Nanobody mutations at the surface of a Kutzneria helix-turn-helix protein

The target was a helix-turn-helix domain protein from Kutzneria, and the sequence used may represent just one domain of it.

Target sequence: MHESRDTESATFGALADPSRRAVLRLLSEHPELTASQIAAGFHHIGRTAVSTHLRILREAGLVQERRQGRFRLYSLRTRPVEEAVTVLSRLVTTHRHQPHHRVEQPIRLTGG

The site combined a pair of strands and the turn between them with a neighbouring loop and the edges of nearby helices. The binder was a nanobody (VHH) of 112 residues, numbered sequentially along the chain rather than by an antibody scheme.

Starting nanobody: EVQLVESGGGLVQAGGSLRLSCVASGIISSDNMMAWYRQPPGNERDWVATIGDGQPTYADSVKGRFTVSRDNAKNTLYLQMNSLEPEDTATYYCWDFDNIIWGQGTLVTVSS

Structure prediction before any mutation:
Amino acid sequence: MHESRDTESATFGALADPSRRAVLRLLSEHPELTASQIAAGFHHIGRTAVSTHLRILREAGLVQERRQGRFRLYSLRTRPVEEAVTVLSRLVTTHRHQPHHRVEQPIRLTGG
Amino acid sequence: EVQLVESGGGLVQAGGSLRLSCVASGIISSDNMMAWYRQPPGNERDWVATIGDGQPTYADSVKGRFTVSRDNAKNTLYLQMNSLEPEDTATYYCWDFDNIIWGQGTLVTVSS
Repeated sequence: MHESRDTESATFGALADPSRRAVLRLLSEHPELTASQIAAGFHHIGRTAVSTHLRILREAGLVQERRQGRFRLYSLRTRPVEEAVTVLSRLVTTHRHQPHHRVEQPIRLTGG
Repeated sequence: EVQLVESGGGLVQAGGSLRLSCVASGIISSDNMMAWYRQPPGNERDWVATIGDGQPTYADSVKGRFTVSRDNAKNTLYLQMNSLEPEDTATYYCWDFDNIIWGQGTLVTVSS
């Protein structure tokens, strides 16, 4: 229970930042990229900030890191994204399927 | 514009061998980091092997059975696949990290 909630919180925390979402979008378009290649796509936020974003994303399980010689390679992990989508979808689905959520009064706007 | 074209896929019985080729349309450096990936039907793309200026590396599932190599004079990357198993069935892609490009893939089907 604690670990499931901690993992979910880490995922949504990592997704909250627009720069981190942009990094995930870039990674979704390629099989893997080096840290330098990712940084090149984000000149406006500096290389140190990109490294921090990659660490946060990796710790949240949203990117995978592997080494090849002197390079660190990053790829998107789709499973935690799918789980986050499922969490949000369940909120909508549960609310919509509660038959007594709200009693609507008749509305006479158009008589349609 | 640089393109990668994979070939050599086909239908093979379990235990058999295939050699895949990936030909670049432009000149690539002898030190380009290049890799093979595969996507089994209905699944995510998985890393298979990487070659750069050092020793090649392999995913655990193919180590000892697959060998990646290249012929720089021909701008061609190879994947020799031996002792094929049905689990090796996938579309195989090559990726050039330096040119940020990958091909359309070549289908390998391993029948039992």

On the target, the strands supplied Arg66, Gln68, Phe71 and Leu73, with Gly69 and Arg70 in the turn. His30, Pro31 and Glu32 lay in the neighbouring loop, and Gln37 and Thr78 in helices. The nanobody's CDR1 and CDR2 faced the strands and turn, while CDR3 reached toward the loop and Gln37. Its framework also took part, with Tyr37 and Trp102 beside the target's Pro31, Trp47 against Arg66, and Glu44 hydrogen-bonded to Thr78.

All structures and binding changes described here were computed, and none was checked by experiment. Each variant was built on and compared with the baseline, meaning the leading design at that point.

The first variant was F97Y, in CDR3. The binder's Phe97 lay against the target's Glu32 and Leu73, and its backbone hydrogen-bonded to Gln37. Adding a hydroxyl to the ring was predicted to be deleterious, and the starting design remained the baseline. The model could not place this variant reliably, so there were no new contacts from which to explain the loss.

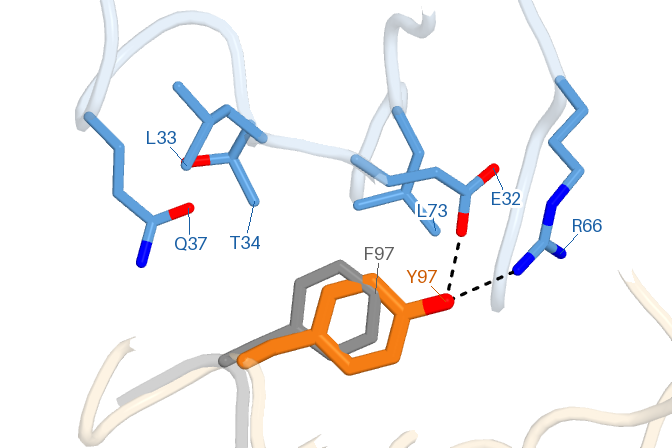
F97Y near the target's Glu32, Gln37, Arg66 and Leu73, with the old side chain in gray, the new one in orange and target residues in blue. Throughout, dashed lines are the polar contacts of just the one model drawn; a bond that most other predictions lack is treated as absent in the text.

M33F put an aromatic ring in CDR1, where methionine had touched the target's Gln68, Phe71 and Leu73. By the model, this variant was much less likely to bind, and it was dropped. Its position on the target was uncertain. A rigid ring may have been too bulky for a space that flexible methionine could adapt to.

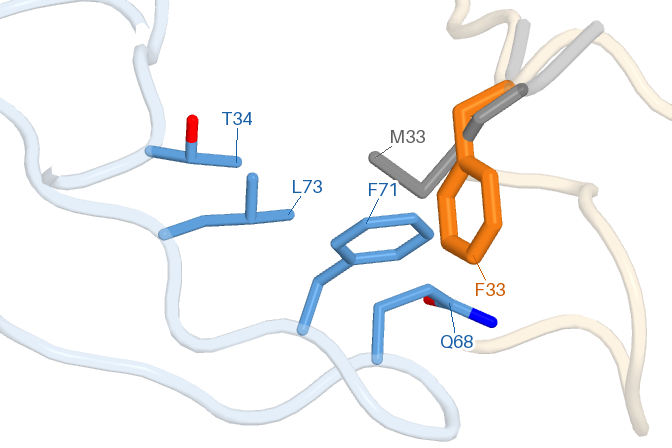
M33F with the target's Gln68, Phe71 and Leu73.

W95H changed the CDR3 tryptophan that rested on the target's His30 and Pro31 and hydrogen-bonded to the backbone of Glu32. The mutation was expected to reduce affinity sharply and was not kept. No dependable complex emerged. Histidine can still donate a hydrogen bond, but its smaller ring probably could not replace the broad face of tryptophan, which is well suited to lying against proline.

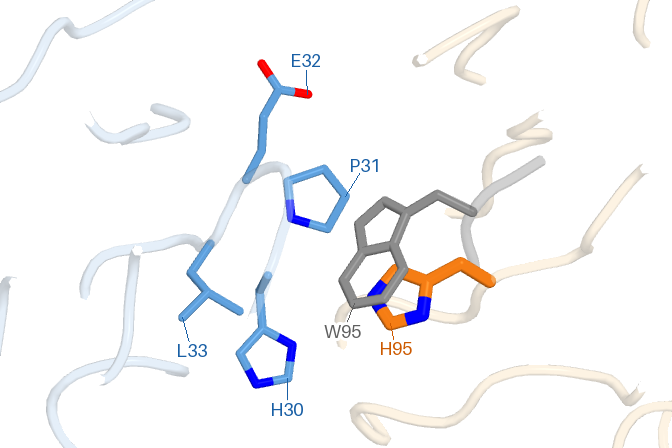
W95H beside the target's His30, Pro31 and Glu32.

T50N+T57A altered two CDR2 threonines. Both touched the target's Gln68, with Thr50 hydrogen-bonded to Arg66 and Thr57 to Gln68 itself. The pair was far inferior by the score, leaving the baseline unchanged. The binding geometry was unresolved. Alanine lacks a hydroxyl and asparagine holds its polar atoms farther out, so either could have disturbed the hydrogen bonding.

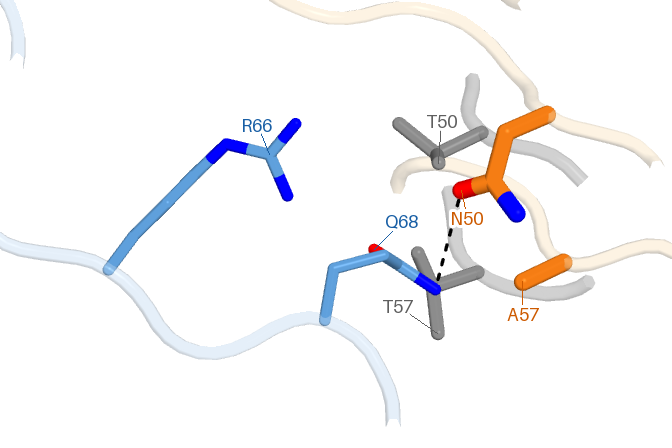
T50N+T57A with the target's Arg66 and Gln68.

F97W+I100V enlarged the CDR3 ring that met the target's Glu32 and Leu73, and shortened the isoleucine that leaned on Gln37. A large loss of affinity was predicted, and neither mutation went forward. The model gave no trustworthy arrangement. Crowding by tryptophan and lost contact from valine were both plausible, and this variant could not distinguish them.

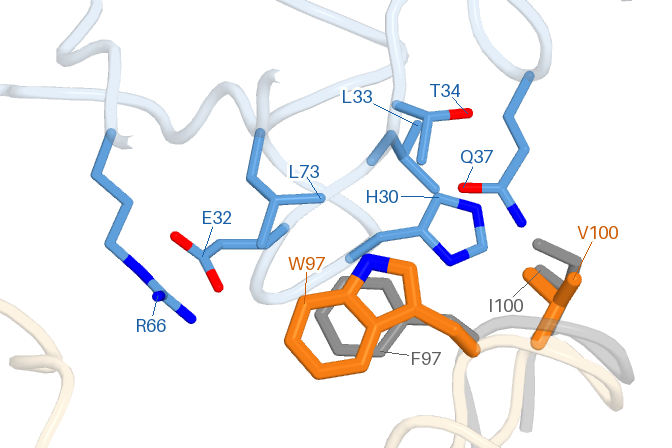
F97W+I100V among the target's His30, Glu32, Gln37, Arg66 and Leu73.

M33L replaced the methionine next to the target's Gln68, Phe71 and Leu73 with a branched aliphatic residue. It was predicted to be about neutral, so the baseline stayed. Leu33 touched only Phe71. Elsewhere, the binder's Asp53 gained contact with the target's Arg70 and Phe71 and a hydrogen bond to the Arg70 backbone, while the binder's Ile100 lost its contact with Gln37. These changes may have roughly cancelled, and leucine seemed to fit where phenylalanine had not.

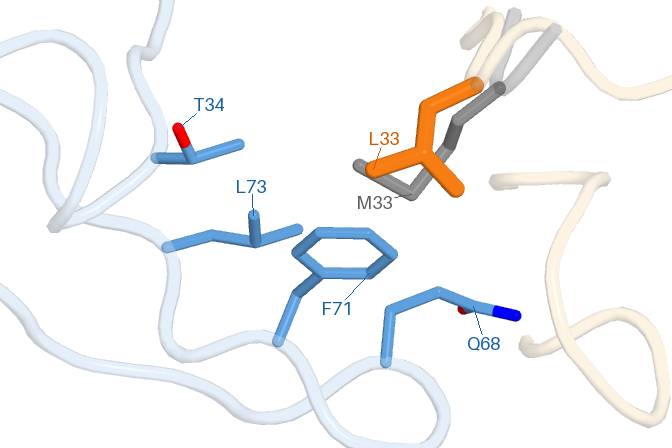
M33L alongside the target's Gln68, Phe71 and Leu73.

T50Q lengthened the CDR2 residue that hydrogen-bonded to the target's Arg66 and touched Gln68. The variant was far inferior by the score and was set aside. No reliable placement was found. Glutamine can form hydrogen bonds too, which suggested that polarity was not enough and that the short reach of threonine mattered.

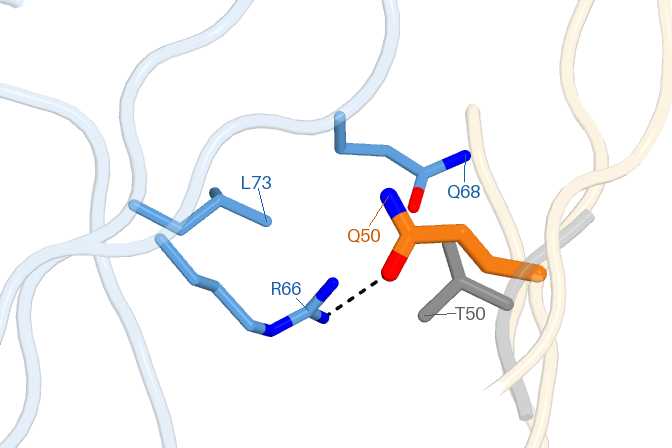
T50Q near the target's Arg66, Gln68 and Leu73.

D53S+T57N changed the CDR2 aspartate that formed a salt bridge with the target's Arg70, along with the threonine bonded to Gln68. Together they were expected to reduce affinity, and the baseline was retained. The modelled complex was too uncertain to read. Serine could not supply the negative charge, and asparagine changed the shape presented to Gln68, but the cost could not be assigned to either alone.

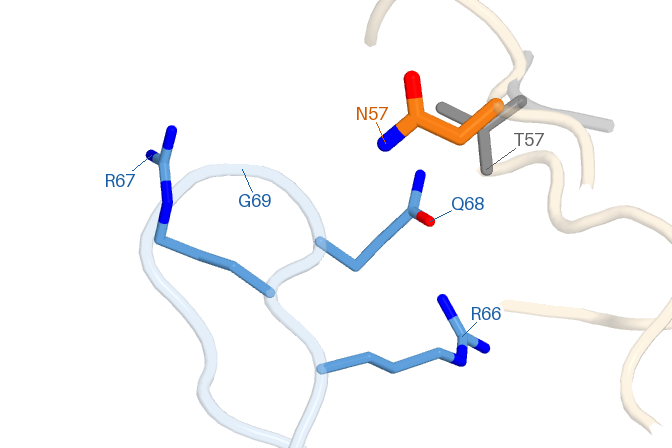
T57N, one mutation of the pair, with the target's Arg66, Arg67, Gln68 and Gly69.

T50D placed a negative charge where the binder's threonine had hydrogen-bonded to the target's Arg66 and lain against Gln68. By the model, binding became much less likely, and the mutation was discarded. The variant had no well-defined position on the target. Aspartate often pairs well with arginine, but a salt bridge needs suitable geometry to repay the cost of stripping water from the charge. The shape and neutral hydroxyl of threonine apparently suited this spot better.

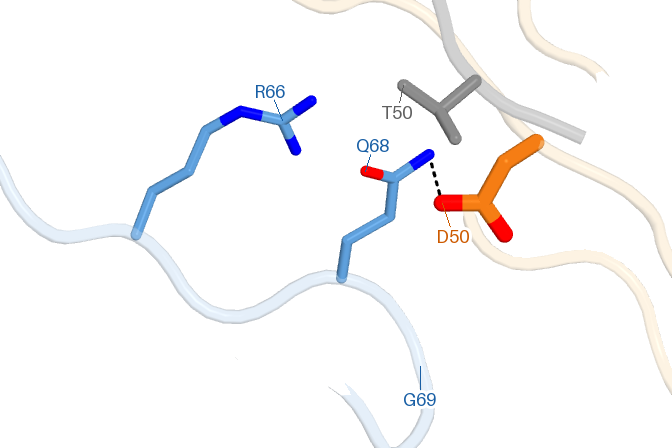
T50D with the target's Arg66, Gln68 and Gly69.

T57I swapped the threonine that touched and hydrogen-bonded to the target's Gln68 for a larger, nonpolar residue. It was predicted to be strongly deleterious and was not carried on. The model did not settle on a complex. Isoleucine kept the branching of threonine, so the missing hydroxyl or the added bulk could have been responsible.

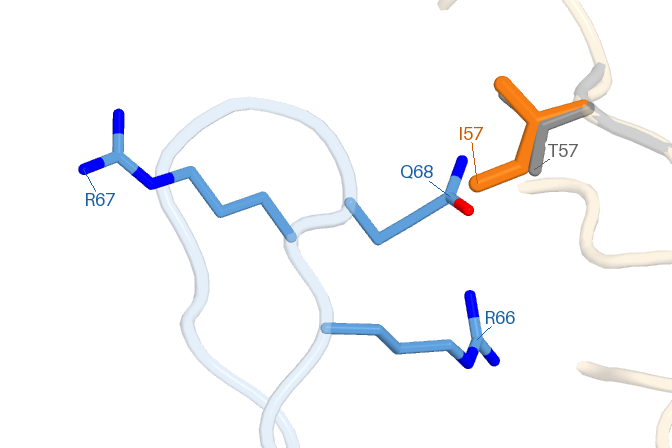
T57I laid onto the earlier design's pose, near the target's Arg66, Arg67 and Gln68.

T57V changed the same partner of the target's Gln68, exchanging its hydroxyl for a methyl group. Affinity was expected to fall steeply, so threonine stayed. Again the placement was unreliable. Because valine is nearly the same size and shape as threonine, this comparison pointed to the hydroxyl, and probably its hydrogen bond, as the important feature.

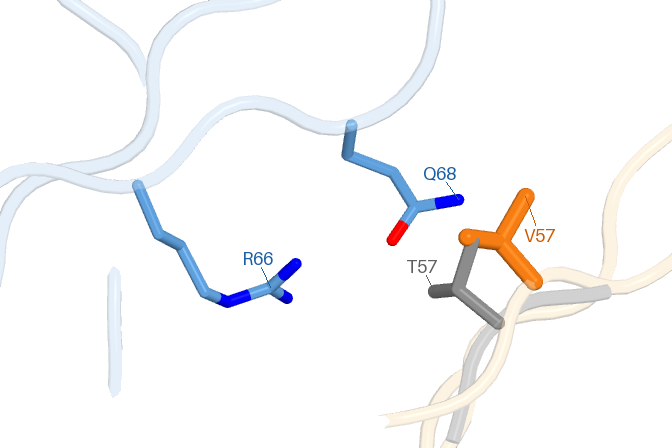
T57V beside the target's Arg66 and Gln68.

D53E+I100T lengthened the acidic residue paired with the target's Arg70 and put a polar residue in place of the isoleucine against Gln37. The score was essentially unchanged, and the baseline stood. Glu53 kept the salt bridge, touched the target's Gln68, Gly69 and Phe71, and made a backbone hydrogen bond to Gln68. Thr100 only grazed Gln37. The turn seemed to accept either acidic residue, although a gain at one position could have masked a loss at the other.

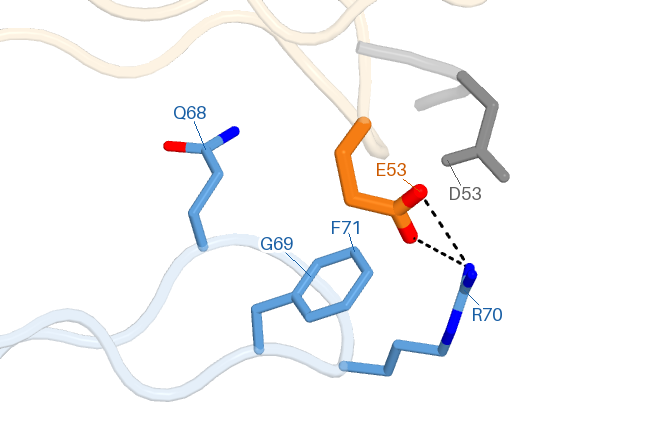
D53E, one mutation of the pair, with the target's Gln68, Gly69, Arg70 and Phe71.

F97Y+I100L changed both the CDR3 phenylalanine against the target's Glu32 and Leu73 and the isoleucine against Gln37. The combination was expected to enhance affinity and became the new baseline. Tyr97 kept the earlier contacts, including the backbone bond to Gln37, and added hydrogen bonds to the target's Glu32 and Arg66. Leu100 lay against His30 instead of Gln37. The binder's Asp53 also gained contact with the target's Gly69, a backbone hydrogen bond to Gln68 and a hydrogen bond to the Arg70 backbone.

Since F97Y alone had been unfavorable, the context mattered. Leucine may have let CDR3 settle where the tyrosine hydroxyl could find partners. I100L was never tried alone, however, so its own contribution remained unknown.

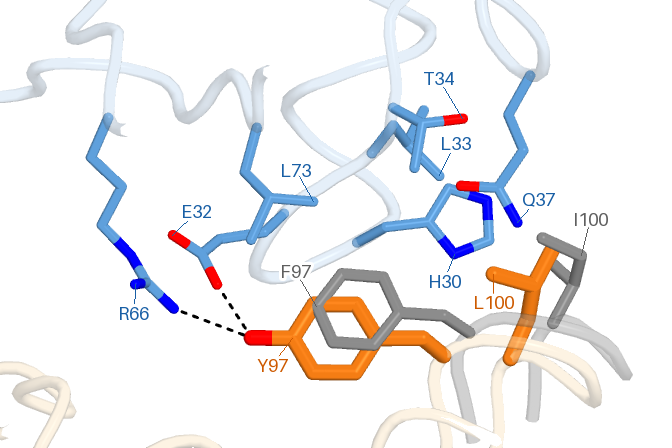
F97Y+I100L among the target's His30, Glu32, Gln37, Arg66 and Leu73.

T50Y+T57N returned to the CDR2 threonines. In this baseline both touched the target's Gln68 and hydrogen-bonded to Arg66, and Thr57 also bonded to Gln68. The variant was much less likely to bind, by the model, and was dropped. It yielded no credible arrangement. Tyrosine may have been too large and asparagine may have misplaced its polar atoms, though their effects were not separable.

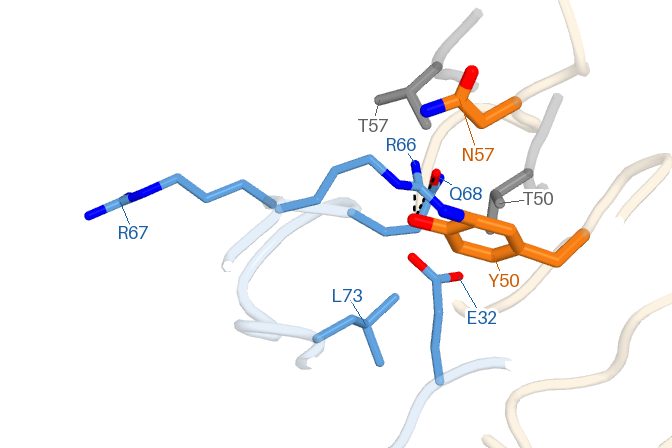
T50Y+T57N near the target's Glu32, Arg66, Gln68 and Leu73.

M33L was then tried on the baseline carrying Tyr97 and Leu100, in which the binder's Met33 touched the target's Gln68 and Phe71. This time it was predicted to be beneficial, and it was carried forward. Leu33 touched only Phe71, and the binder's Asp53 lost its recently gained contacts with Gln68, Gly69 and the Arg70 backbone. The contacts did not explain the improvement. Leucine, being less flexible than methionine, may have cost less to fix against the ring of Phe71, but its predicted benefit depended on the rest of the binder.

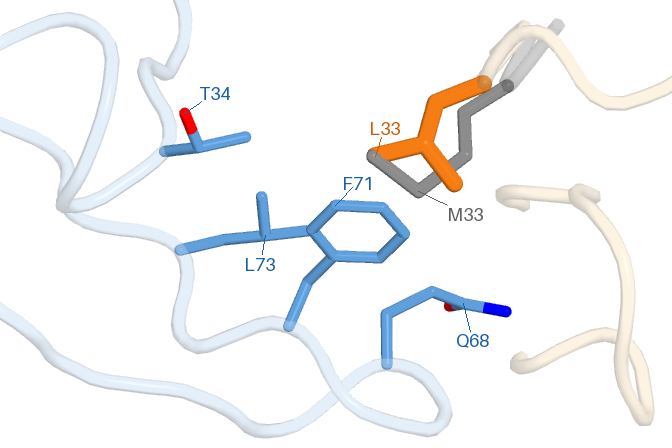
M33L in the binder carrying F97Y+I100L, with the target's Gln68, Phe71 and Leu73.

P56K replaced a CDR2 proline that made only marginal contact with the target's Gln68. The variant was superior by the score and became the baseline. Lys56 was just as peripheral, but the binder's Gly52 gained a backbone hydrogen bond to the target's Gln68, and Asp53 regained its contact with Gly69 and its bond to the Arg70 backbone. The effect was probably indirect. Proline restricts the backbone, and removing it may have let CDR2 fit the strand and turn more closely.

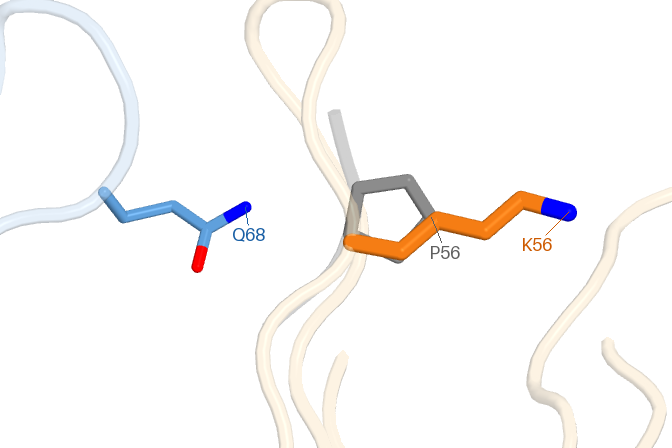
P56K next to the target's Gln68.

Y97A removed the CDR3 ring that lay against the target's Glu32 and Leu73 and hydrogen-bonded to Glu32 and Arg66. This was expected to reduce affinity, so tyrosine was kept. Ala97 retained only the backbone hydrogen bond to the target's Gln37. The loss suggested that the side chain made a contribution of its own, without separating the ring from its hydroxyl.

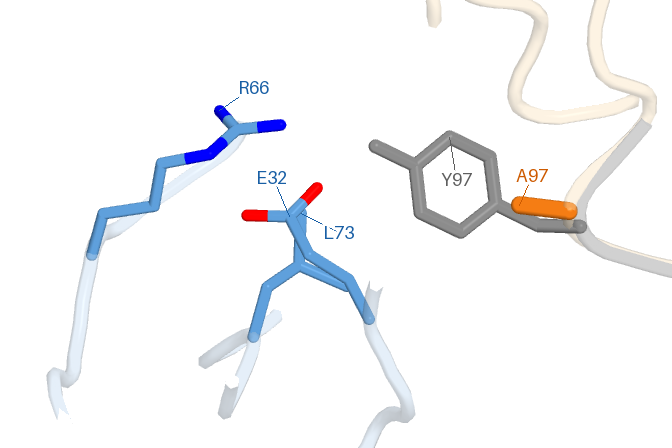
Y97A with the target's Glu32, Arg66 and Leu73.

D53F replaced the CDR2 aspartate that touched the target's Gly69, Arg70 and Phe71 and held Arg70 through a salt bridge and a hydrogen bond to its backbone. It was predicted to be strongly deleterious and was not adopted. Phe53 still lay against Arg70 and Phe71, but the polar interactions and the Gly69 contact were gone. Nonpolar contact apparently could not stand in for an acidic group at this turn, consistent with the tolerance of the variant carrying glutamate.

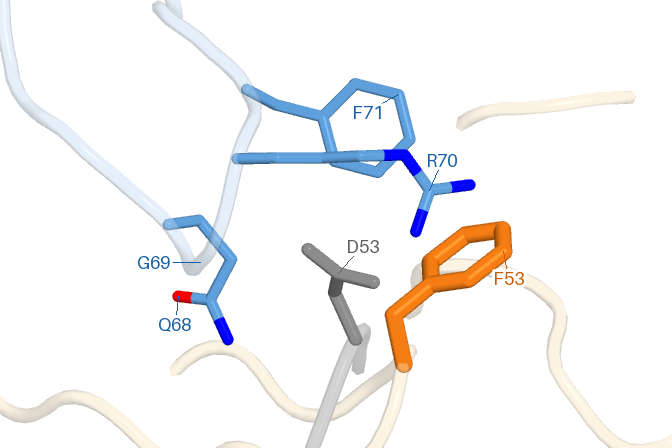
D53F beside the target's Gly69, Arg70 and Phe71.

W95I put an aliphatic residue in place of the CDR3 tryptophan resting on the target's His30 and Pro31. The variant was far inferior by the score, and the baseline held. It could not be positioned with any certainty. Taken with W95H, this suggested that neither a small ring nor hydrophobicity alone could replace the large, flat surface of tryptophan.

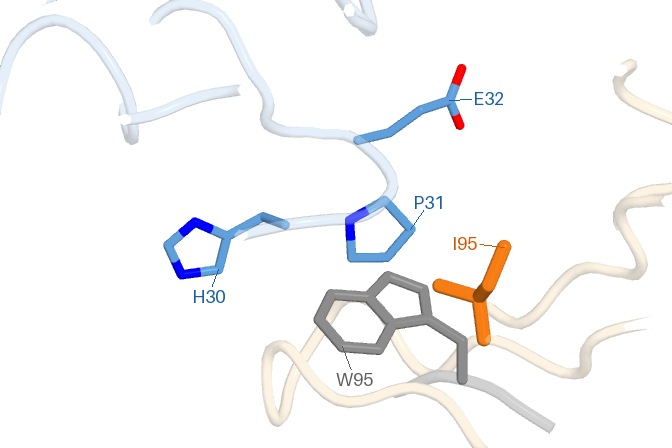
W95I near the target's His30, Pro31 and Glu32.

The best design overall carried M33L+P56K+F97Y+I100L. It was far superior to the starting nanobody by the score, and its interface was modelled with confidence.

Final nanobody: EVQLVESGGGLVQAGGSLRLSCVASGIISSDNLMAWYRQPPGNERDWVATIGDGQKTYADSVKGRFTVSRDNAKNTLYLQMNSLEPEDTATYYCWDYDNLIWGQGTLVTVSS

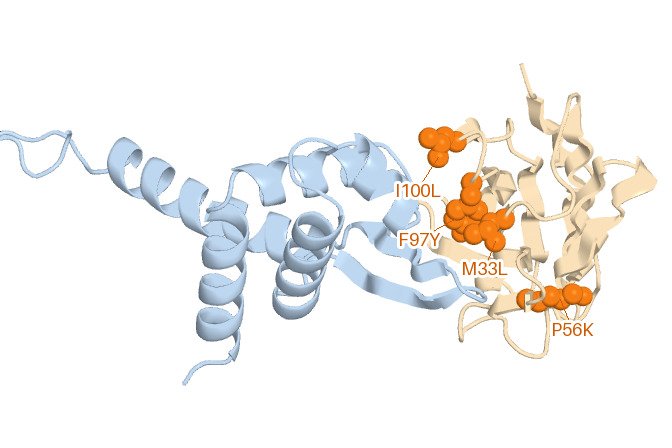
The whole final complex, with the target in pale blue, the binder in pale orange and the side chains that differ from the start as orange spheres.

Along the target's strands and turn, the predictions favored short polar side chains and a closely fitting backbone. Threonines at binder positions 50 and 57 served the target's Arg66 and Gln68, and every variant that replaced either one scored lower. Binder position 53 favored an acidic residue facing Arg70. The backbones of the binder's Gly52 and Gln55 also bonded to Gln68, and lysine was preferred to proline at position 56, probably for the freedom it gave the loop. At binder position 33, leucine suited the target's Phe71 once CDR3 had changed.

At the target's neighbouring loop, the predictions favored the binder's Trp95 over His30 and Pro31, and Tyr97 linking Glu32 to Arg66, with Leu100 accompanying it against His30. The framework residues Tyr37, Trp47 and Trp102 kept contact with the target but were never varied. Nor was the binder's Glu44, which ended up close to the like charge of the target's Glu82 and remained a possible weakness.

The predictions argued against an aromatic ring at binder positions 33 and 53, longer or charged residues at 50, loss of the hydroxyl at 57, and smaller side chains at 95 and 97. They also favored judging mutations in combination, since F97Y and M33L each appeared in an improved design only once other positions had changed.